# Minibinder design against a Eubacteriales helix-turn-helix transcriptional regulator

Target sequence: MGKELQKRKERRGNTLHVDVNRLKGKTVERGMTGEEMAKELGISQSTYYRKLGSGGVTFTLAQTFKIADILNLSESERIAIFFAD

Starting binder sequence: SEEEEEEEDLEVAQELLRILLAYSLSLLAKNPSISQKDAVKAAIKEMRKFIKKKLKGDKKKYRRFKRRIKKLDKALEKSLDLDNPEIIEALMQ

Here is the predicted structure of the unmutated complex.
Amino acid sequence: MGKELQKRKERRGNTLHVDVNRLKGKTVERGMTGEEMAKELGISQSTYYRKLGSGGVTFTLAQTFKIADILNLSESERIAIFFAD
Amino acid sequence: SEEEEEEEDLEVAQELLRILLAYSLSLLAKNPSISQKDAVKAAIKEMRKFIKKKLKGDKKKYRRFKRRIKKLDKALEKSLDLDNPEIIEALMQ
Repeated sequence: MGKELQKRKERRGNTLHVDVNRLKGKTVERGMTGEEMAKELGISQSTYYRKLGSGGVTFTLAQTFKIADILNLSESERIAIFFAD
Repeated sequence: SEEEEEEEDLEVAQELLRILLAYSLSLLAKNPSISQKDAVKAAIKEMRKFIKKKLKGDKKKYRRFKRRIKKLDKALEKSLDLDNPEIIEALMQ
């Protein structure tokens, strides 16, 4: 949980989060829906969208690696999506 | 001040998280046969190198982050499938 990060956001500006728009774009490019992504991750659709709405920082390492595999992300795409400022 | 120290610690923790994710994701993309756990262990080695350089001259902060990385490493060893949120949370506490 990123509660300490929330405590600091007003003084720091950007917190660590996923580029959700780029992730959504890649999802569409692969012909997948958010429901299908959630199914592949073994979580509910509401949980998936909640994690996206939180900036993606609540994805576990397993979920992050699985997303990269599902979408067949290149090395550069993995960096661009999962290290958004 | 204590607030400034917490802000600096948060920045170091964020850089460590970037190293963890960037290095492990890059290794998995380049070497599809490496296990996820081994990719994360390699990233941990890079995290340790980072704090040795970044926190040179700040012995107290270095020991604090060395301990956080040790907690992360232990949480990784307990995890069967990297689904344990404690792995990432170790860097923030």

All structures and binding effects described here were predicted by computation, not measured in a laboratory.

## The binder's loop and helix 2

The first mutant carried Asp83→Tyr, in the loop before the binder's helix 4, where the aspartate had hydrogen-bonded to target Thr60. Relative to the starting design, it seemed to strongly favor complex formation, and it became the incumbent, the best design so far and the parent of subsequent mutants.

The tyrosine lay against target Thr58, and the binder shifted its pose. Binder Leu80 now packed against target Ala62 and formed backbone hydrogen bonds with Leu61 and Ala62. Binder Leu82 lost its own backbone bond to Ala62, and both it and binder Val40 stopped packing against Leu61. The gain may have owed more to this reseating of the loop than to the ring itself.

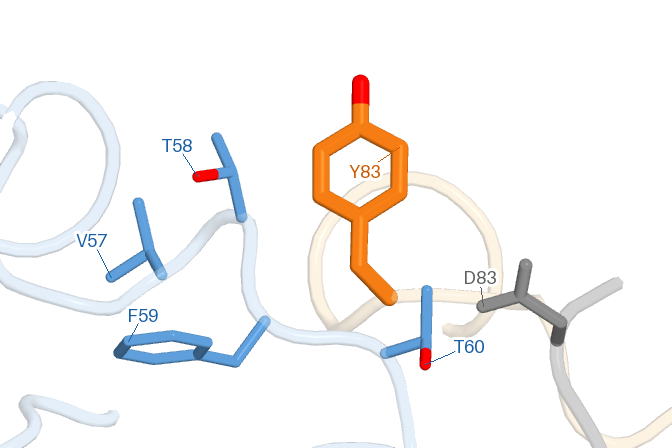
Asp83→Tyr near target Thr58 and Thr60, with the old binder laid onto the new pose, the old side chain in gray, the new one in orange and target residues in blue. In every panel, a dashed line is a polar contact in that particular model; the text follows the consensus of the predictions, so the two can differ.

Gln36→Glu altered a helix 2 residue that rested against target Phe65. Carrying it, the binder was probably about as strong as the incumbent, which stayed in place. Glutamate, similar in size and shape, kept the Phe65 contact. Elsewhere, binder Glu7 and Gln14 picked up contacts with target Arg12, while binder Lys30 stopped packing against target Glu75.

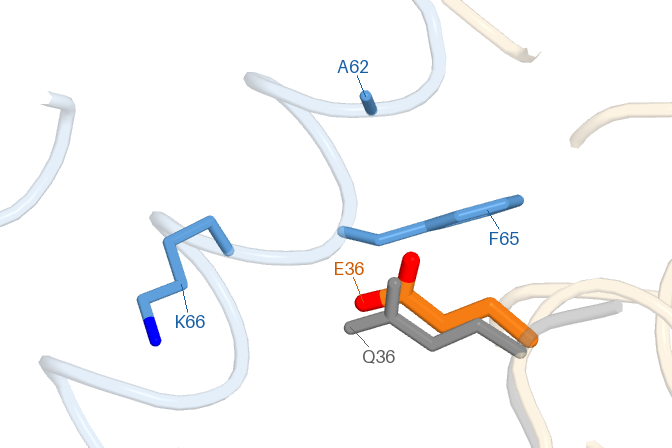
Gln36→Glu beside target Ala62, Phe65 and Lys66.

## Helix 1 along the target's C-terminal region

Ala29→Lys replaced a small helix 1 residue tucked against target Glu75 and Arg78. Applied to the incumbent, it yielded a far looser predicted binder. No reliable binding arrangement emerged, so there were no new contacts to inspect. A long side chain may not have fitted here, and its positive charge would have been close to Arg78.

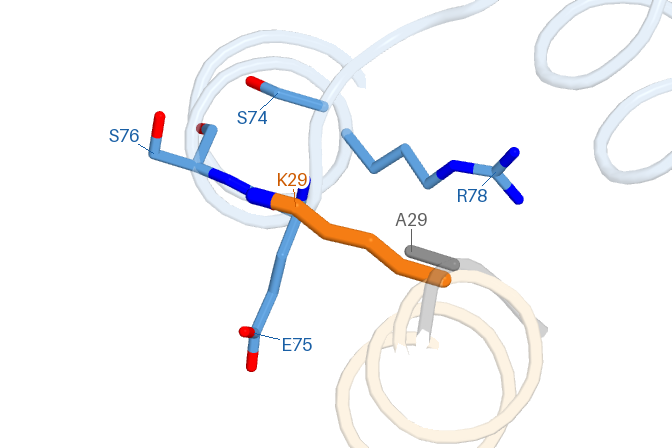
Ala29→Lys overlaid on the incumbent's pose, near target Glu75 and Arg78.

Ala29→Met put an uncharged side chain at the same contact with target Glu75 and Arg78. Versus the incumbent, it was predicted to bind much worse, again without a dependable pose. Since methionine and lysine share length but not charge, crowding was the simpler explanation for both.

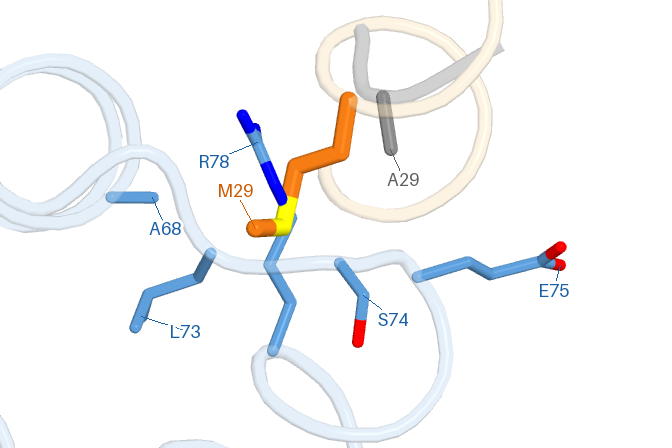
Ala29→Met overlaid on the incumbent's pose, near target Ala68, Leu73, Glu75 and Arg78.

The next mutant combined Arg18→Lys + Lys30→Ile + Asp81→Asn. Arg18 had lain against target Leu16 and Phe83, Lys30 had formed a salt bridge with target Glu75, and Asp81 had only grazed target Thr60 and Ala62. Relative to the incumbent, the combination seemed to strongly disfavor complex formation. The binder could not be placed with confidence, and the loss could not be assigned to any one substitution.

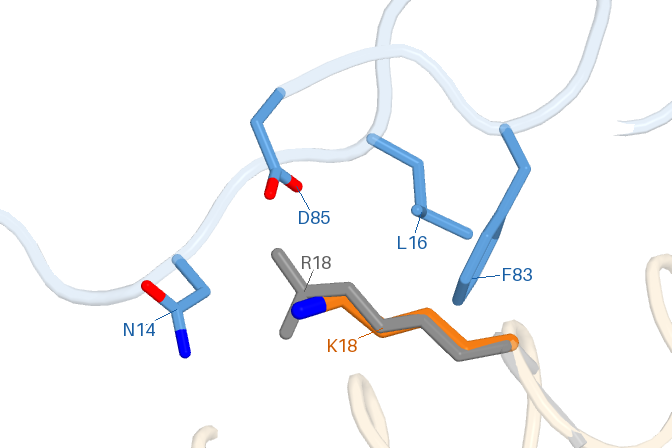
Arg18→Lys overlaid on the incumbent's pose, near target Leu16, Phe83 and Asp85.

Leu25→Phe enlarged a helix 1 residue nestled against target Phe65, Arg78 and Phe82. Carrying it, the binder was probably weaker than the incumbent. The ring touched the same residues, but binder Arg18 lost its contact with target Leu16. Although the site was partly aromatic, a broad, rigid ring may have seated the helix less well than leucine did.

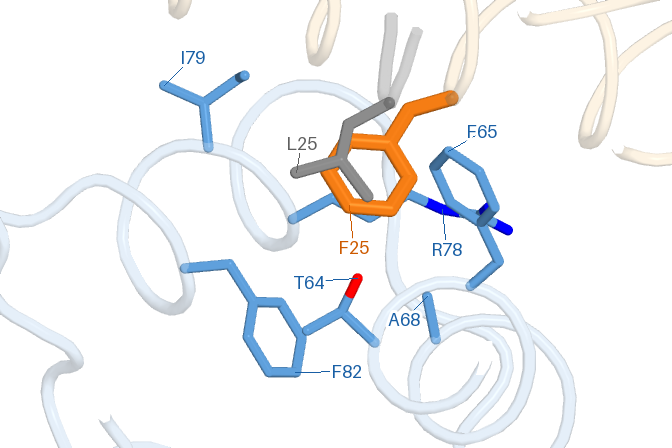
Leu25→Phe among target Phe65, Arg78 and Phe82.

## Helix 4 and the contacts flanking helix 1

Ile87→Phe changed a helix 4 residue that packed against target Leu61. It yielded a looser binder than the incumbent in the prediction. Phenylalanine still touched Leu61 and found no new partner, so the contacts did not explain the decline. A poorer match in shape was one possibility.

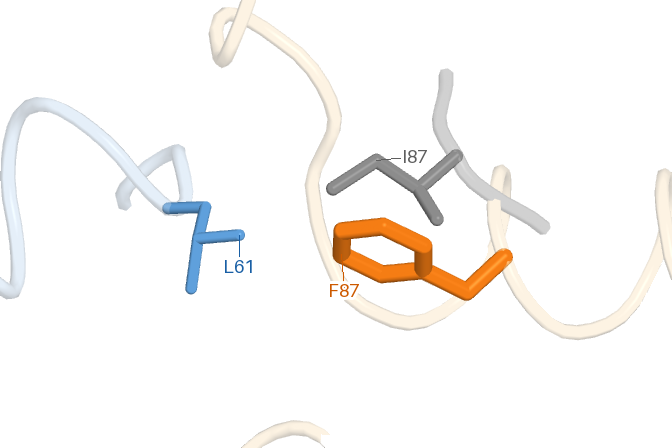
Ile87→Phe beside target Leu61.

Lys30→Arg + Asn31→Asp + Asn84→Tyr came next. Lys30 had paired with target Glu75, Asn31 had made no lasting target contact, and Asn84, in helix 4, had just brushed target Val57. Versus the incumbent, this mutant was predicted to bind better, and it took over with all three substitutions.

Arg30 preserved the salt bridge, and Asp31 stayed clear of the target. Tyr84 packed against target Val18 and Val57, made a backbone-to-backbone hydrogen bond with Val57, and hydrogen-bonded to the backbone of target Phe82. Tyrosine suits such a site because its ring can cover nonpolar side chains while its hydroxyl reaches a backbone group. It was a plausible source of the gain, but was never tested alone.

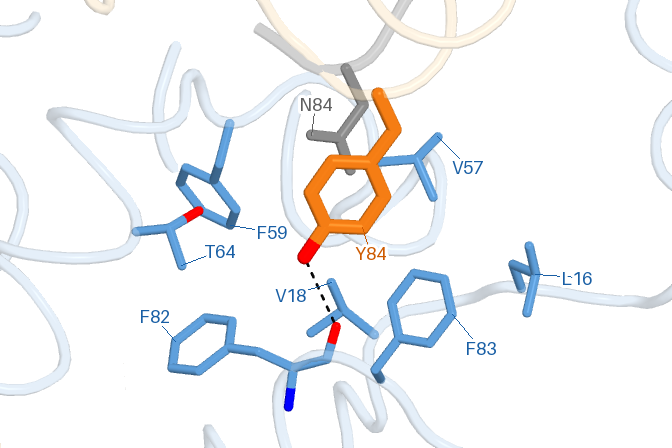
Asn84→Tyr among target Val18, Val57 and Phe82.

In Glu7→Ile + Arg18→Asn + Leu80→Gln, the glutamate had formed a salt bridge with target Arg12 and the arginine had touched target Leu16 and Phe83. The leucine had packed against target Ala62 and Phe65, with backbone bonds to Leu61 and Ala62. Relative to the incumbent, the set seemed to strongly disfavor complex formation.

Ile7 touched target Lys9 instead of Arg12, Asn18 no longer reached Leu16, and Gln80 lost both Phe65 and the bond to Leu61. Binder Tyr84 also lost its hydrogen bonds to target Val57 and Phe82. New packing of binder Leu25 on target Thr64 and binder Tyr83 on target Thr60 apparently could not offset such scattered losses.

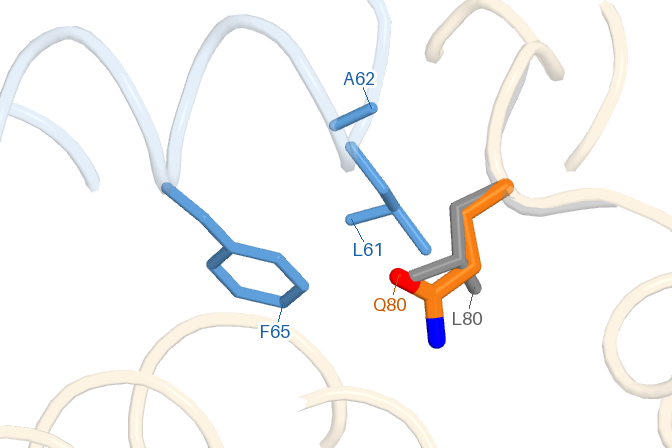
Leu80→Gln near target Leu61, Ala62 and Phe65.

## Around target Glu75 and Phe65

Ser26→Ala removed a helix 1 hydroxyl that had hydrogen-bonded to target Glu75. Carrying it, the binder was probably no stronger or weaker than the incumbent, and serine was retained. Alanine still packed against Glu75. The hydrogen bond appeared to be worth little, perhaps because water could satisfy the carboxylate equally well.

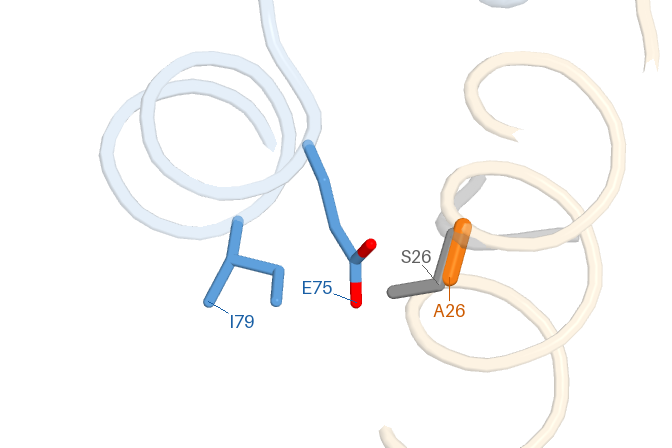
Ser26→Ala near target Glu75 and Ile79.

Gln36→Glu was tried again in the newer background, where the glutamine still touched target Phe65. It yielded a predicted binder roughly equivalent to the incumbent and was not adopted. Glu36 kept that contact while approaching the like-charged target Asp69, suggesting that this position was fairly indifferent to a negative charge.

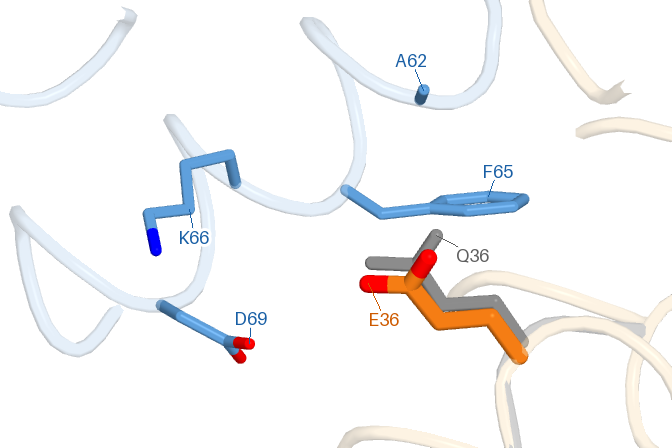
Gln36→Glu near target Phe65, Lys66 and Asp69.

Leu25→Phe + Gln36→Leu + Leu82→Phe increased hydrophobic bulk. Leu25 had touched target Phe65, Arg78 and Phe82, Gln36 had touched Phe65, and the backbone of Leu82 had bonded to target Leu61. Versus the incumbent, the mutant was expected to bind much worse.

All those contacts survived, and Phe25 also reached target Thr64 and Ala68, so the contacts offered no clear explanation. The result agreed with the earlier cost of Phe25 alone, though the other substitutions may have added to it.

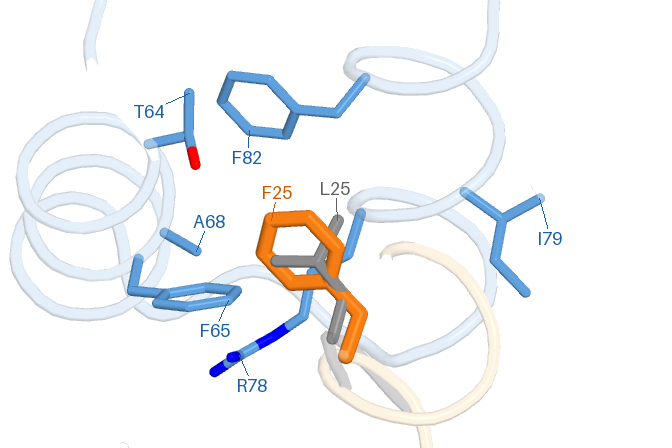
Leu25→Phe among target Thr64, Phe65, Ala68, Arg78 and Phe82.

Leu25→Phe + Arg30→Gln + Asp81→Thr changed the same leucine, along with the arginine paired with target Glu75 and the aspartate that skimmed target Thr60 and Ala62. Relative to the incumbent, these seemed to strongly disfavor complex formation, and no trustworthy pose was found. Phe25 was again a suspect. So was the change at Asp81, since both mutants that replaced it lacked a settled pose, but that position was never isolated.

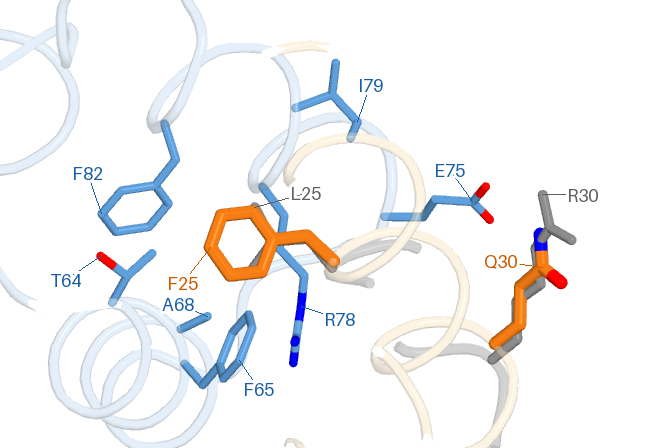
Leu25→Phe and Arg30→Gln overlaid on the incumbent's pose, near target Phe65, Glu75, Arg78 and Phe82.

Ala29→Asp placed a short, acidic side chain where alanine had met target Glu75 and Arg78. Carrying it, the binder was probably far weaker than the incumbent. Asp29 formed a salt bridge with Arg78, but neither it nor binder Arg30 packed against Glu75 any longer. With positive, neutral and negative replacements all faring badly, the site most likely had room for little more than a methyl group.

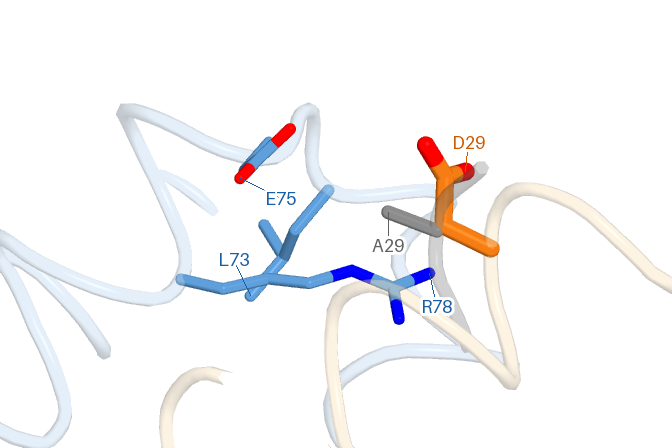
Ala29→Asp near target Leu73, Glu75 and Arg78.

## The ends of helix 1 and the loop

Glu11→Lys reversed a charge early in helix 1, at a residue with no persistent target contact. It yielded a predicted binder on a par with the incumbent and was not kept. Lysine made no steady contact either, consistent with a largely solvent-exposed position.

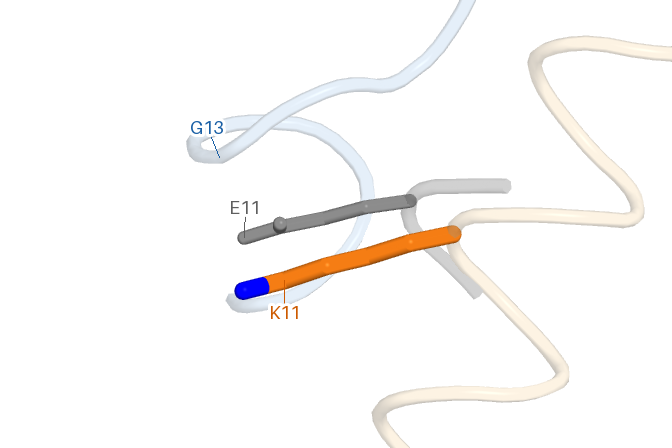
Glu11→Lys near target Gly13.

Tyr83→Asp restored the original loop residue in place of a ring that packed against target Val57 and Thr58. Versus the incumbent, it was predicted to bind better, and it became the new incumbent.

Asp83 touched only Thr58, so the contacts did not account for the gain. One possibility was that, with Tyr84 now lying against Val57, the neighboring ring had become unnecessary. The preferred residue at position 83 evidently depended on the rest of the binder.

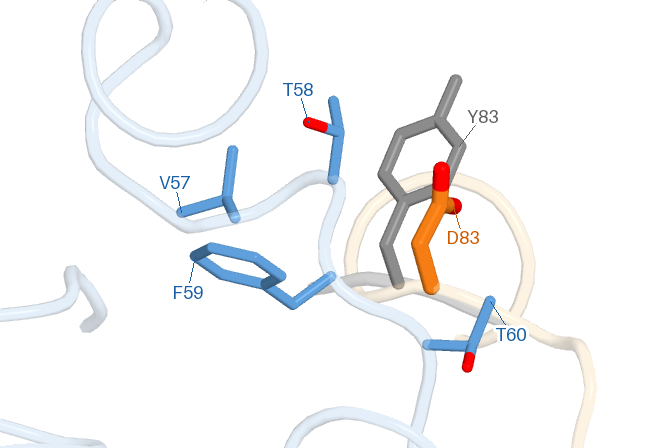
Tyr83→Asp near target Val57, Thr58 and Thr60.

Leu17→Glu + Leu20→Ile + Leu82→Val replaced leucines that had, respectively, packed against target Leu16, grazed target Leu61 and formed a backbone bond with Leu61. Relative to the incumbent, the mutant seemed to disfavor complex formation.

Glu17 still touched Leu16, Ile20 made no steady contact, and Val82 kept the backbone bond. Binder Asp81 and Asp83 gained contacts with target Thr60. Binder Tyr84 hydrogen-bonded to target Thr64 but lost Val18 and its bond to Phe82, while binder Pro85 left target Val57. Either this rearrangement or the new charge against nonpolar Leu16 could have been responsible.

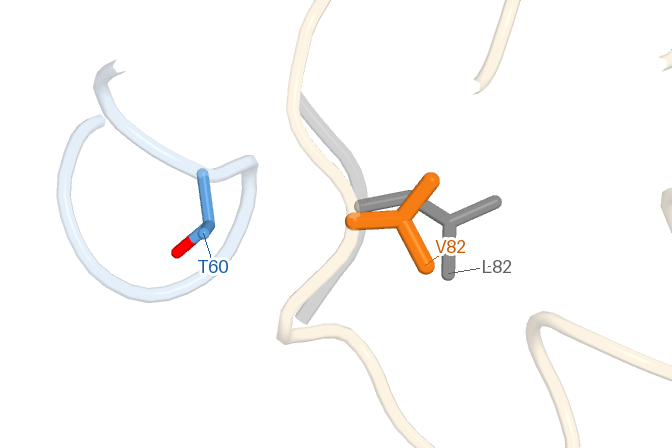
Leu82→Val near target Thr60.

Arg30→Asp reversed the charge of the residue that packed against and paired with target Glu75. Carrying it, the binder was probably about as strong as the incumbent, so arginine stayed. The salt bridge disappeared and Asp30 sat near the like-charged Glu75 at no apparent cost. This pairing likely contributed little, which also made position 30 a less convincing cause of the earlier combined losses.

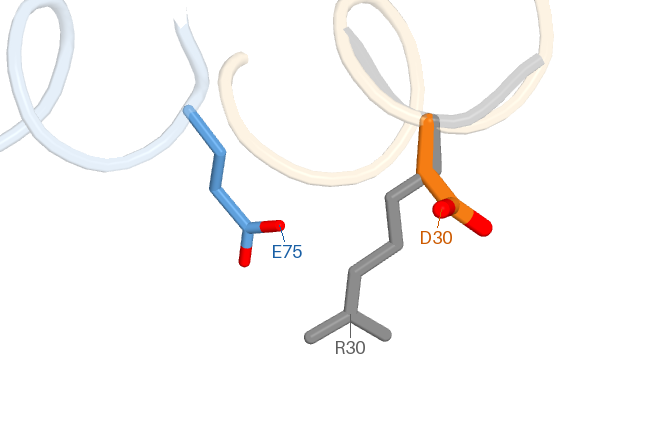
Arg30→Asp beside target Glu75.

## The resulting complex

The best design overall came from the Tyr83→Asp mutant and differed from the start by Lys30→Arg + Asn31→Asp + Asn84→Tyr. It was predicted to bind far better than the starting design, with a confidently modelled interface.

Final binder sequence: SEEEEEEEDLEVAQELLRILLAYSLSLLARDPSISQKDAVKAAIKEMRKFIKKKLKGDKKKYRRFKRRIKKLDKALEKSLDLDYPEIIEALMQ

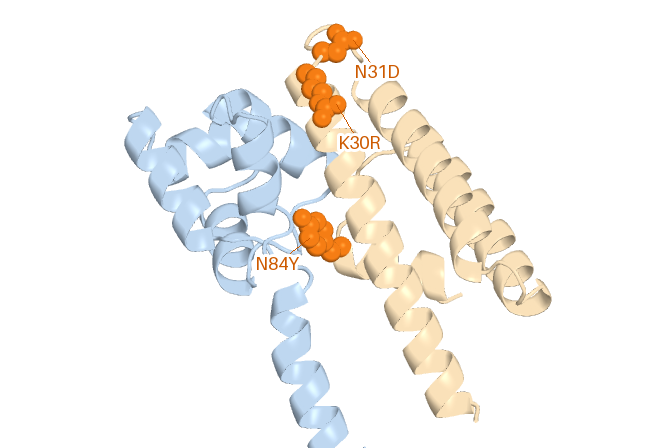
The whole final complex, with the target in pale blue, the binder in pale orange and the side chains that differ from the start as orange spheres.

## What the target wants from a binder

The predictions favored close-fitting, mostly nonpolar contacts along helix 1: leucine at binder position 25 against target Phe65, Arg78 and Phe82, and alanine at 29 against Glu75 and Arg78. Binder Leu17, Arg18, Leu21 and Ala22 covered target Leu16 and Phe83, although none was tested individually.

In the loop and helix 4, the favored arrangement had the backbones of binder Leu80 and Leu82 bonded to the target's Leu61–Ala62 segment, and Ile87 against Leu61. It also had a tyrosine at 84, covering target Val18 and Val57 and reaching the Phe82 backbone. Beside that tyrosine, aspartate was preferred to a second tyrosine at 83.

The polar residues at binder positions 11, 26, 30 and 36 tolerated the single substitutions tried. The predictions argued against anything larger than alanine at 29 and against phenylalanine at 25 or 87, and they counselled caution with combinations that disturb Arg18, the loop at 80–82 or the seating of Tyr84. An extra salt bridge or wider hydrophobic contact did not by itself improve predicted binding.